# Fitting a two-helix minibinder to a Microbotryum thioredoxin domain

A tryptophan just ahead of a closely spaced pair of cysteines marks this site on a thioredoxin domain-containing protein from Microbotryum. The binder is a 64-residue miniprotein that meets it with two helices.

Target sequence: MSLQSLRTSLLHSTRSLTQTRPSHSTVLTRSSFILRRSQHTLSATPEQFKDAIKSEQTTLVDFYAEWCGPCKQLTPVLKQVIPSDSQDVHLVTIDTDDHYELASEYKISALPTVIAFRNGEPIGKFVGGRNQSGVESFLEEVQA

Starting binder: YRFSEKDLEEIRFSFELYRSQKRLELEYMLENPPSEEQLRQFEQWERDFIEHFRRKLRRFGFIR

Every structure and binding effect described here is computed, and none is measured. Each candidate adds mutations to the template, the best binder so far, and is compared with it.

## E10A

What happens when the binder's E10, which rests against the target's Y100 from the first helix, shrinks to alanine?

The mutation is predicted to be tolerated, with no real gain, and the template stays. Alanine still touches Y100, suggesting that this contact needs no charge.

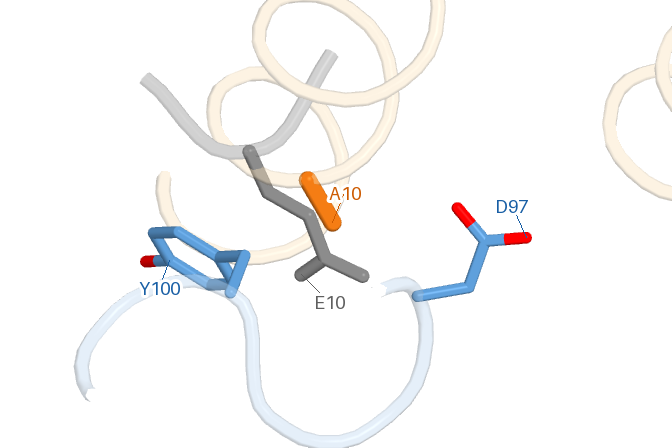
E10A near the target's D97 and Y100, with the old side chain gray, the new one orange and target residues blue. In every panel, a dashed line is a polar contact in that particular model; the text goes by what most predictions agree on, which may be fewer bonds.

## K6R/S14M

In the first helix, K6 forms a salt bridge with the target's E101 and a backbone hydrogen bond to Y100, while S14 hydrogen-bonds to the target's D97. How do arginine and methionine compare?

Predicted affinity increases, and K6R/S14M becomes the template. R6 keeps both interactions and also lies against Y100, while M14 gives up the hydrogen bond and only grazes the target's W67 and D97. Extra packing may explain the gain, but neither mutation can be credited alone.

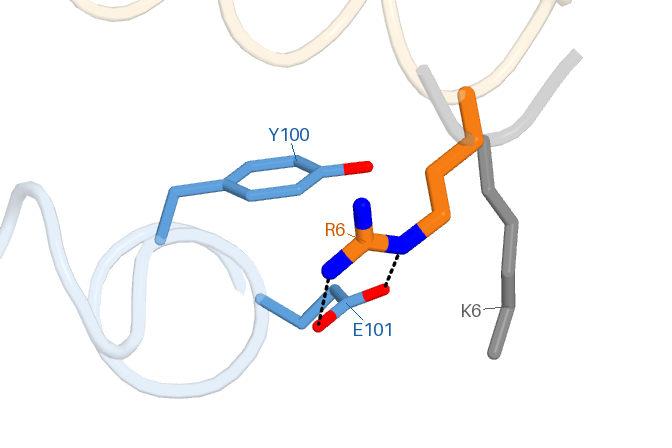
K6R with the target's Y100 and E101.

## F49Y

The binder's F49, in the second helix, leans on the target's W67. What does adding a hydroxyl to its ring do?

F49Y is predicted to weaken binding and is set aside. Tyrosine still meets W67, but elsewhere the binder's F13 loses the target's I108, while its Q21 gains L111. The polar group may sit poorly here and shift the fit.

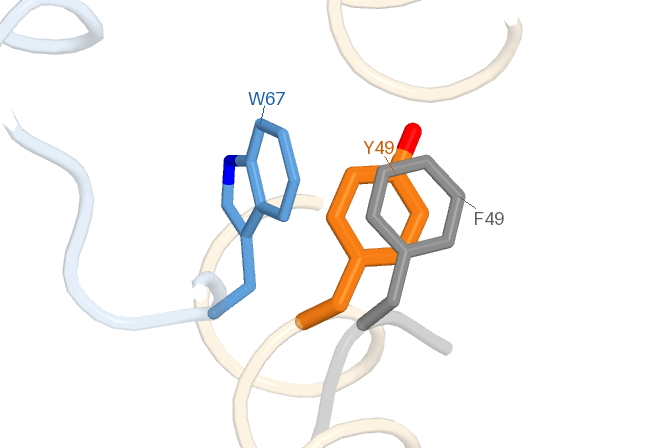
F49Y beside the target's W67.

## L17Q

From the first helix, L17 nestles among the target's W67, I108, S109, A110 and L111. How does glutamine fare there?

Predicted affinity decreases, so leucine stays. Glutamine hydrogen-bonds to the backbone of I108 and A110 but no longer packs against either. The new bonds probably fail to repay the cost of burying an amide in largely nonpolar surroundings.

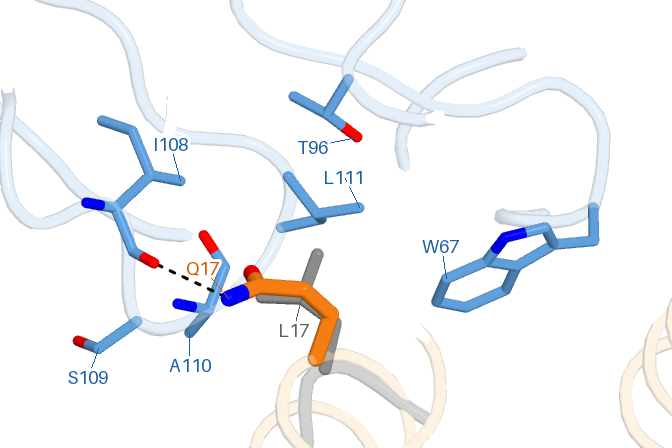
L17Q among the target's W67, T96, I108, S109, A110 and L111.

## D48N/F49W

The second-helix neighbors D48 and F49 both touch the target's W67, and D48 also forms a salt bridge with its K72. What follows from neutralizing one and enlarging the other?

The pair is predicted to be damaging and is dropped. Both new residues reach W67, but the salt bridge disappears and the binder's F13 loses I108. Lost charge, added bulk or both could be responsible.

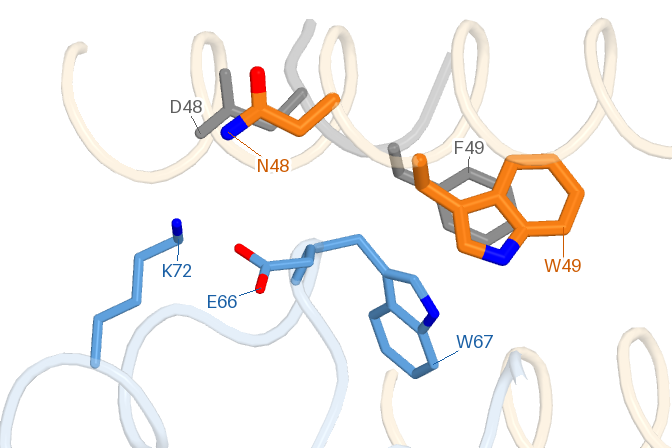
D48N/F49W near the target's E66, W67 and K72.

## L17I

What if the binder's L17, lodged between the target's W67 and the loop from I108 to L111, becomes its isomer isoleucine?

The swap is predicted to weaken binding, leaving the template as it is. Isoleucine touches the same residues, so the contacts do not explain the loss. Branching nearer the backbone may suit the pocket or the helix less well.

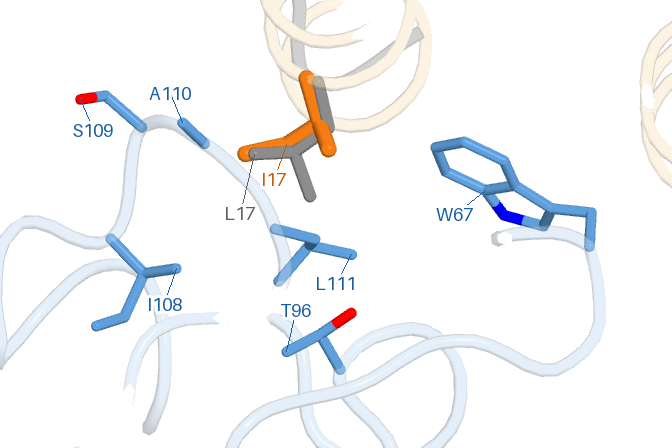
L17I among the target's W67, T96, I108, S109, A110 and L111.

## F49V

How does the binder respond when F49, its ring against the target's W67, becomes the smaller valine?

Predicted affinity falls, and phenylalanine is retained. Valine still touches W67, but the binder's Y18 loses W67 and F13 loses I108, despite new contacts from Q21 to L111 and W45 to Q73. Together with F49Y, this suggests that phenylalanine's size and nonpolar ring both help seat its neighbors.

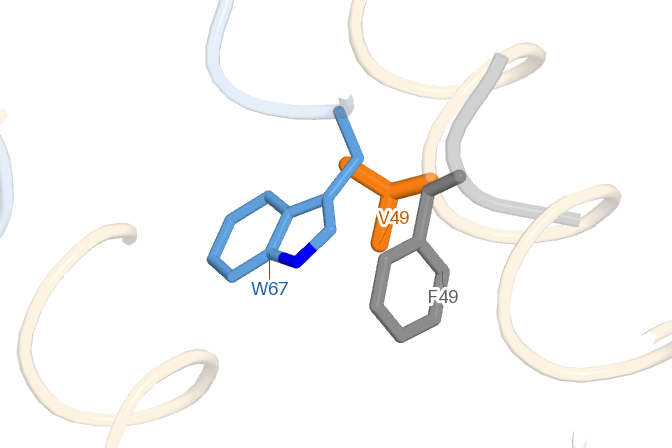
F49V beside the target's W67.

## D48N

The binder's D48 touches the target's W67 and pairs with K72. What does asparagine do on its own?

This candidate is predicted to be damaging and is not kept. N48 stays against W67 but loses the salt bridge, the likely cause. The earlier D48N/F49W result therefore says little about tryptophan itself.

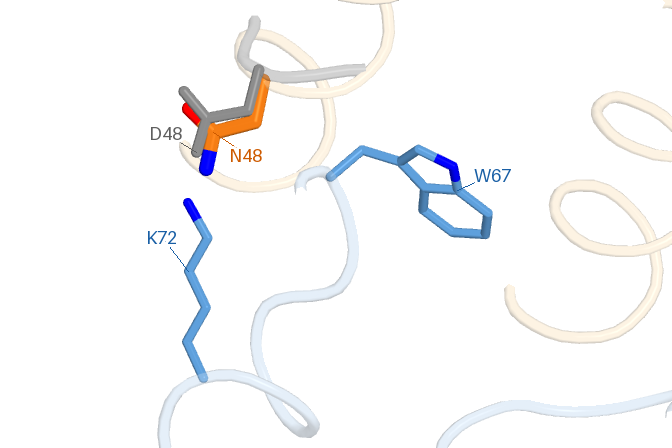
D48N with the target's W67 and K72.

## H52A

In the second helix, H52 contacts the target's W67 and D97 and hydrogen-bonds to the latter. What comes of cutting it back to alanine?

H52A is predicted to strengthen binding and joins the template. Alanine only brushes those residues, but the binder's Q21 gains W67 and its K56 gains a hydrogen bond to the D97 backbone, while W45 loses P70. Removing a bulky polar ring may let the helices settle more comfortably.

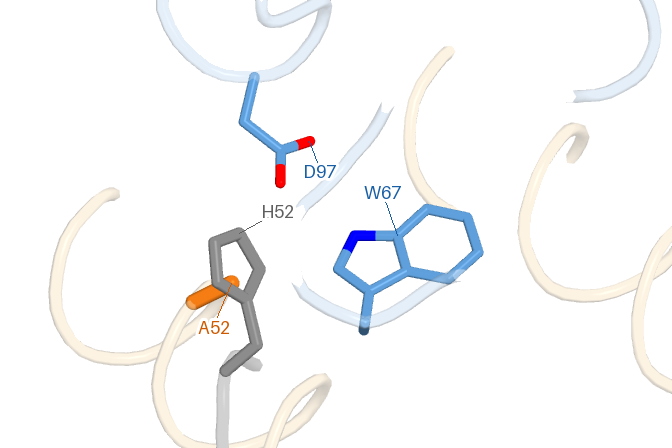
H52A near the target's W67 and D97.

## Q21M

Q21, in the binder's first helix, now lies against the target's W67 and P70. What changes with methionine?

Predicted affinity increases, and the mutation is carried forward. M21 keeps both contacts and adds the target's C68. The binder's W45 also picks up P70 and Q73, and its S20 meets A110. A flexible, nonpolar chain probably matches this tryptophan, cysteine and proline surface better than an amide does.

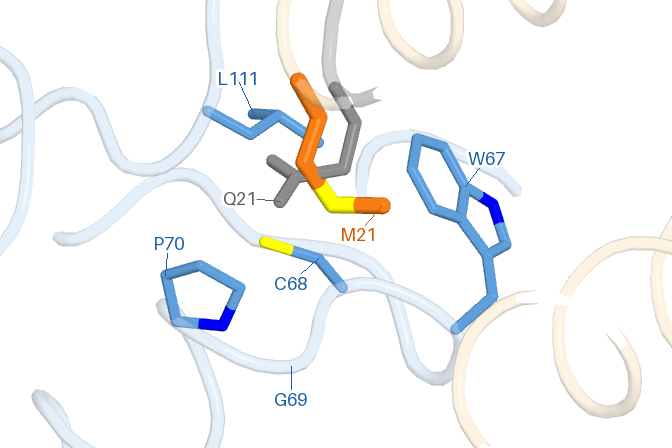
Q21M with the target's W67, C68, G69, P70 and L111.

## E9H/M14R

Along the first helix, E9 skims the target's Y100 and M14 now rests on W67. What do histidine and arginine bring?

Together they are predicted to weaken binding sharply, and both are discarded. H9 packs against Y100 and hydrogen-bonds to it, while R14 leaves W67 for a salt bridge and a backbone hydrogen bond with the target's D97. The binder's A52 also loses W67, and K56 loses its bond to the D97 backbone. Uncovering W67 may outweigh the new polar contacts, though the two mutations cannot be separated.

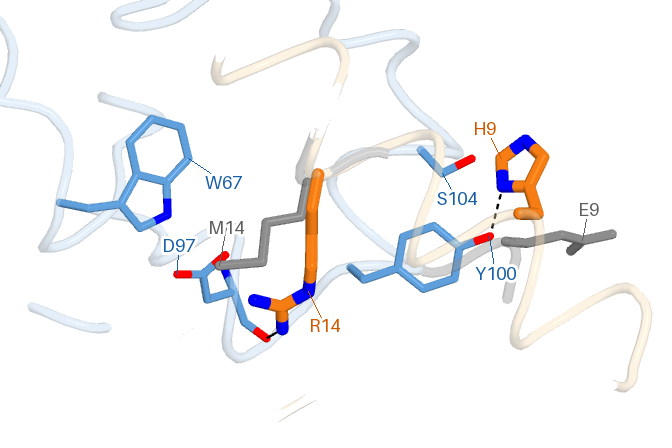
E9H/M14R with the target's W67, D97, Y100 and S104.

## S20A

The binder's S20 sits in the first helix against the target's A110. What is the effect of removing its hydroxyl?

Predicted affinity is essentially unchanged, and the template keeps serine. Alanine makes the same contact, so the hydroxyl seems to contribute little.

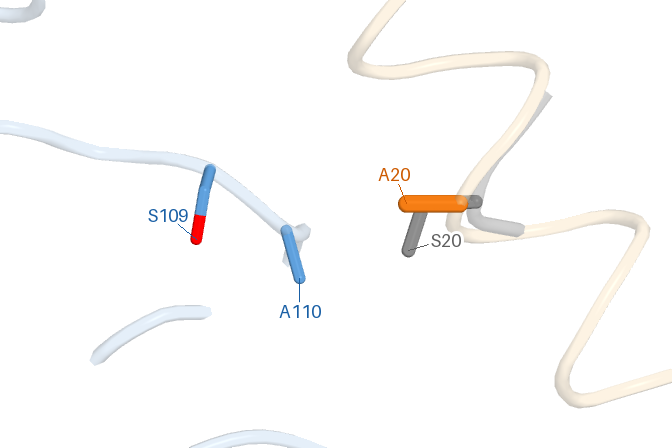
S20A beside the target's S109 and A110.

## Y18L

Y18 is another first-helix residue bearing on the target's W67. How does leucine perform in its place?

Y18L is predicted to be damaging, so tyrosine remains. Leucine still reaches W67, but the binder's W45 loses the target's Q73. A broad aromatic ring may cover the tryptophan and brace nearby side chains better.

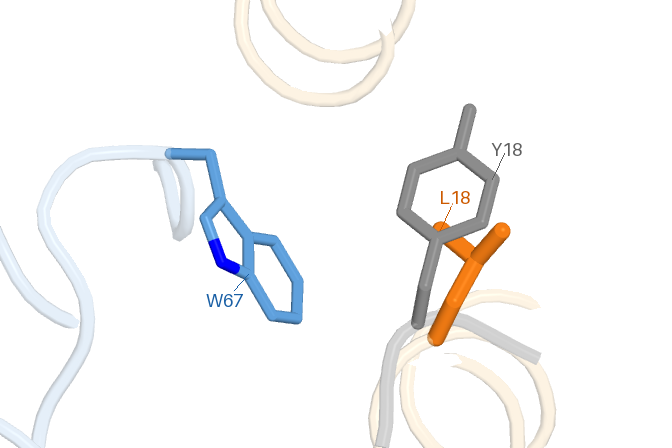
Y18L beside the target's W67.

## F13W

In the first helix, F13 fits among the target's Y100, A103, S104 and I108. What happens with the larger ring of tryptophan?

Predicted affinity decreases, and the candidate is set aside. W13 keeps Y100 and A103, reaches T96 and hydrogen-bonds to the I108 backbone, but stops packing against S104 and I108. The binder's S20 gains a bond to the S109 backbone as K56 loses its bond to the D97 backbone. The bigger ring seems to force a less favorable seating.

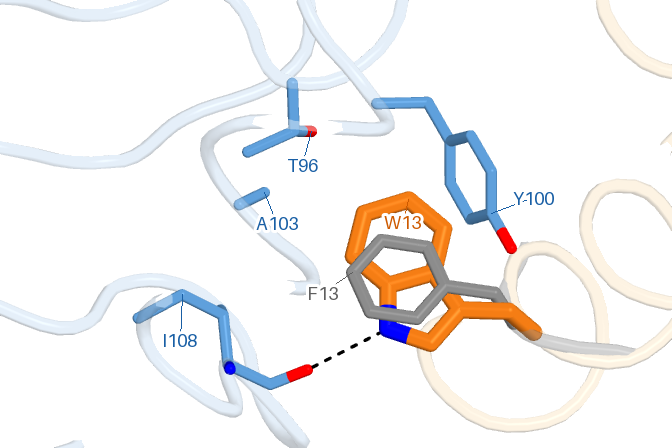
F13W with the target's T96, Y100, A103 and I108, the old binder laid onto the new pose.

## L17Q with A52 and M21

The binder's L17 still lies between the target's W67 and the I108 to L111 loop. How does glutamine behave now that the template carries A52 and M21?

This time it is predicted to weaken binding severely, and leucine stays. Q17 touches all of leucine's partners and hydrogen-bonds to the backbone of I108 and A110, while S20 and K56 gain and lose the same bonds as with F13W. Burying a polar group again looks costly, even with hydrogen-bond partners available.

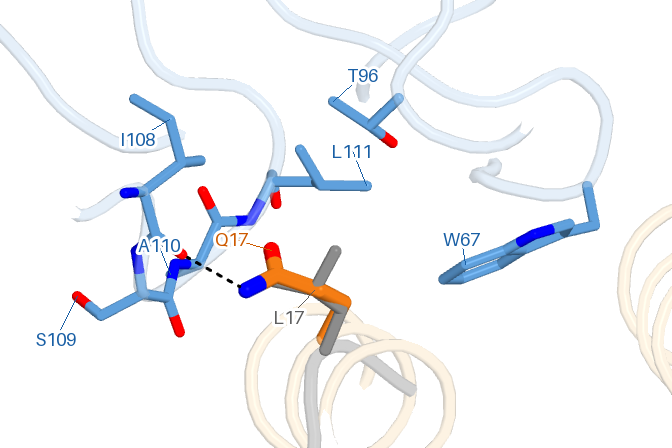
L17Q among the target's W67, T96, I108, S109, A110 and L111.

## S20G

What if the binder's S20, resting on the target's A110, loses its side chain altogether?

S20G is predicted to be advantageous and enters the template. Glycine only grazes S109 and A110, but the binder's L17 gains T96 and R6 regains packing on Y100. The D48 salt bridge to K72 and the K56 bond to the D97 backbone are lost. Since alanine made no difference, removing the whole side chain may be what lets the helix approach more closely.

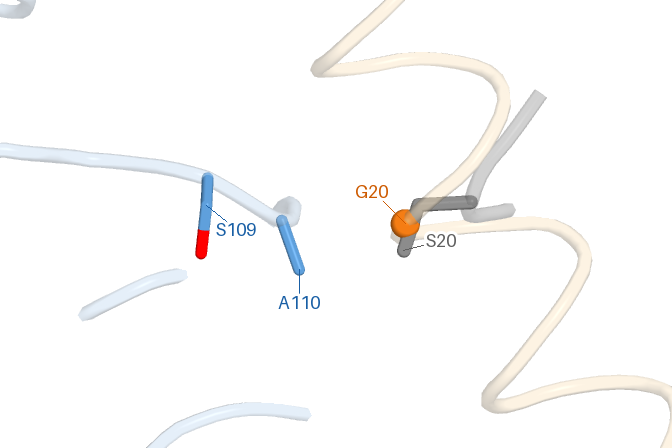
S20G beside the target's S109 and A110.

## What this target wants

The best design carries K6R/S14M/S20G/Q21M/H52A. Its predicted affinity is far above that of the starting binder, and its interface is modelled with confidence.

Final binder: YRFSERDLEEIRFMFELYRGMKRLELEYMLENPPSEEQLRQFEQWERDFIEAFRRKLRRFGFIR

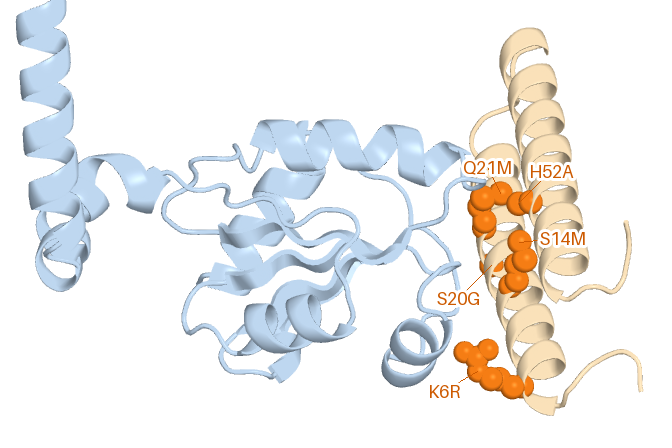
The whole final complex, with the target pale blue, the binder pale orange and side chains that differ from the start as orange spheres.

The predictions favor a largely nonpolar collar around the target's W67, formed by the binder's M14, L17, Y18, M21, D48, F49 and A52. They prefer leucine at 17, reaching into the I108 to L111 loop, along with tyrosine at 18 and phenylalanine at 49. Methionine at 21 extends the contact to C68 and P70, beside the binder's W45, which is never varied.

Around the target's Y100, the predictions favor phenylalanine at binder position 13. R6 pairs with E101, although its benefit is seen only together with M14, and position 10 accepts alanine. Small residues do best at 20 and 52, glycine and alanine respectively. Aspartate is preferred to asparagine at 48, even though the final model lacks its salt bridge.

The predictions argue against polar or beta-branched residues at 17, a larger ring at 13, leucine at 18, tyrosine or valine at 49, and the E9H/M14R pair. Across these candidates, a close nonpolar fit tends to count for more than added hydrogen bonds.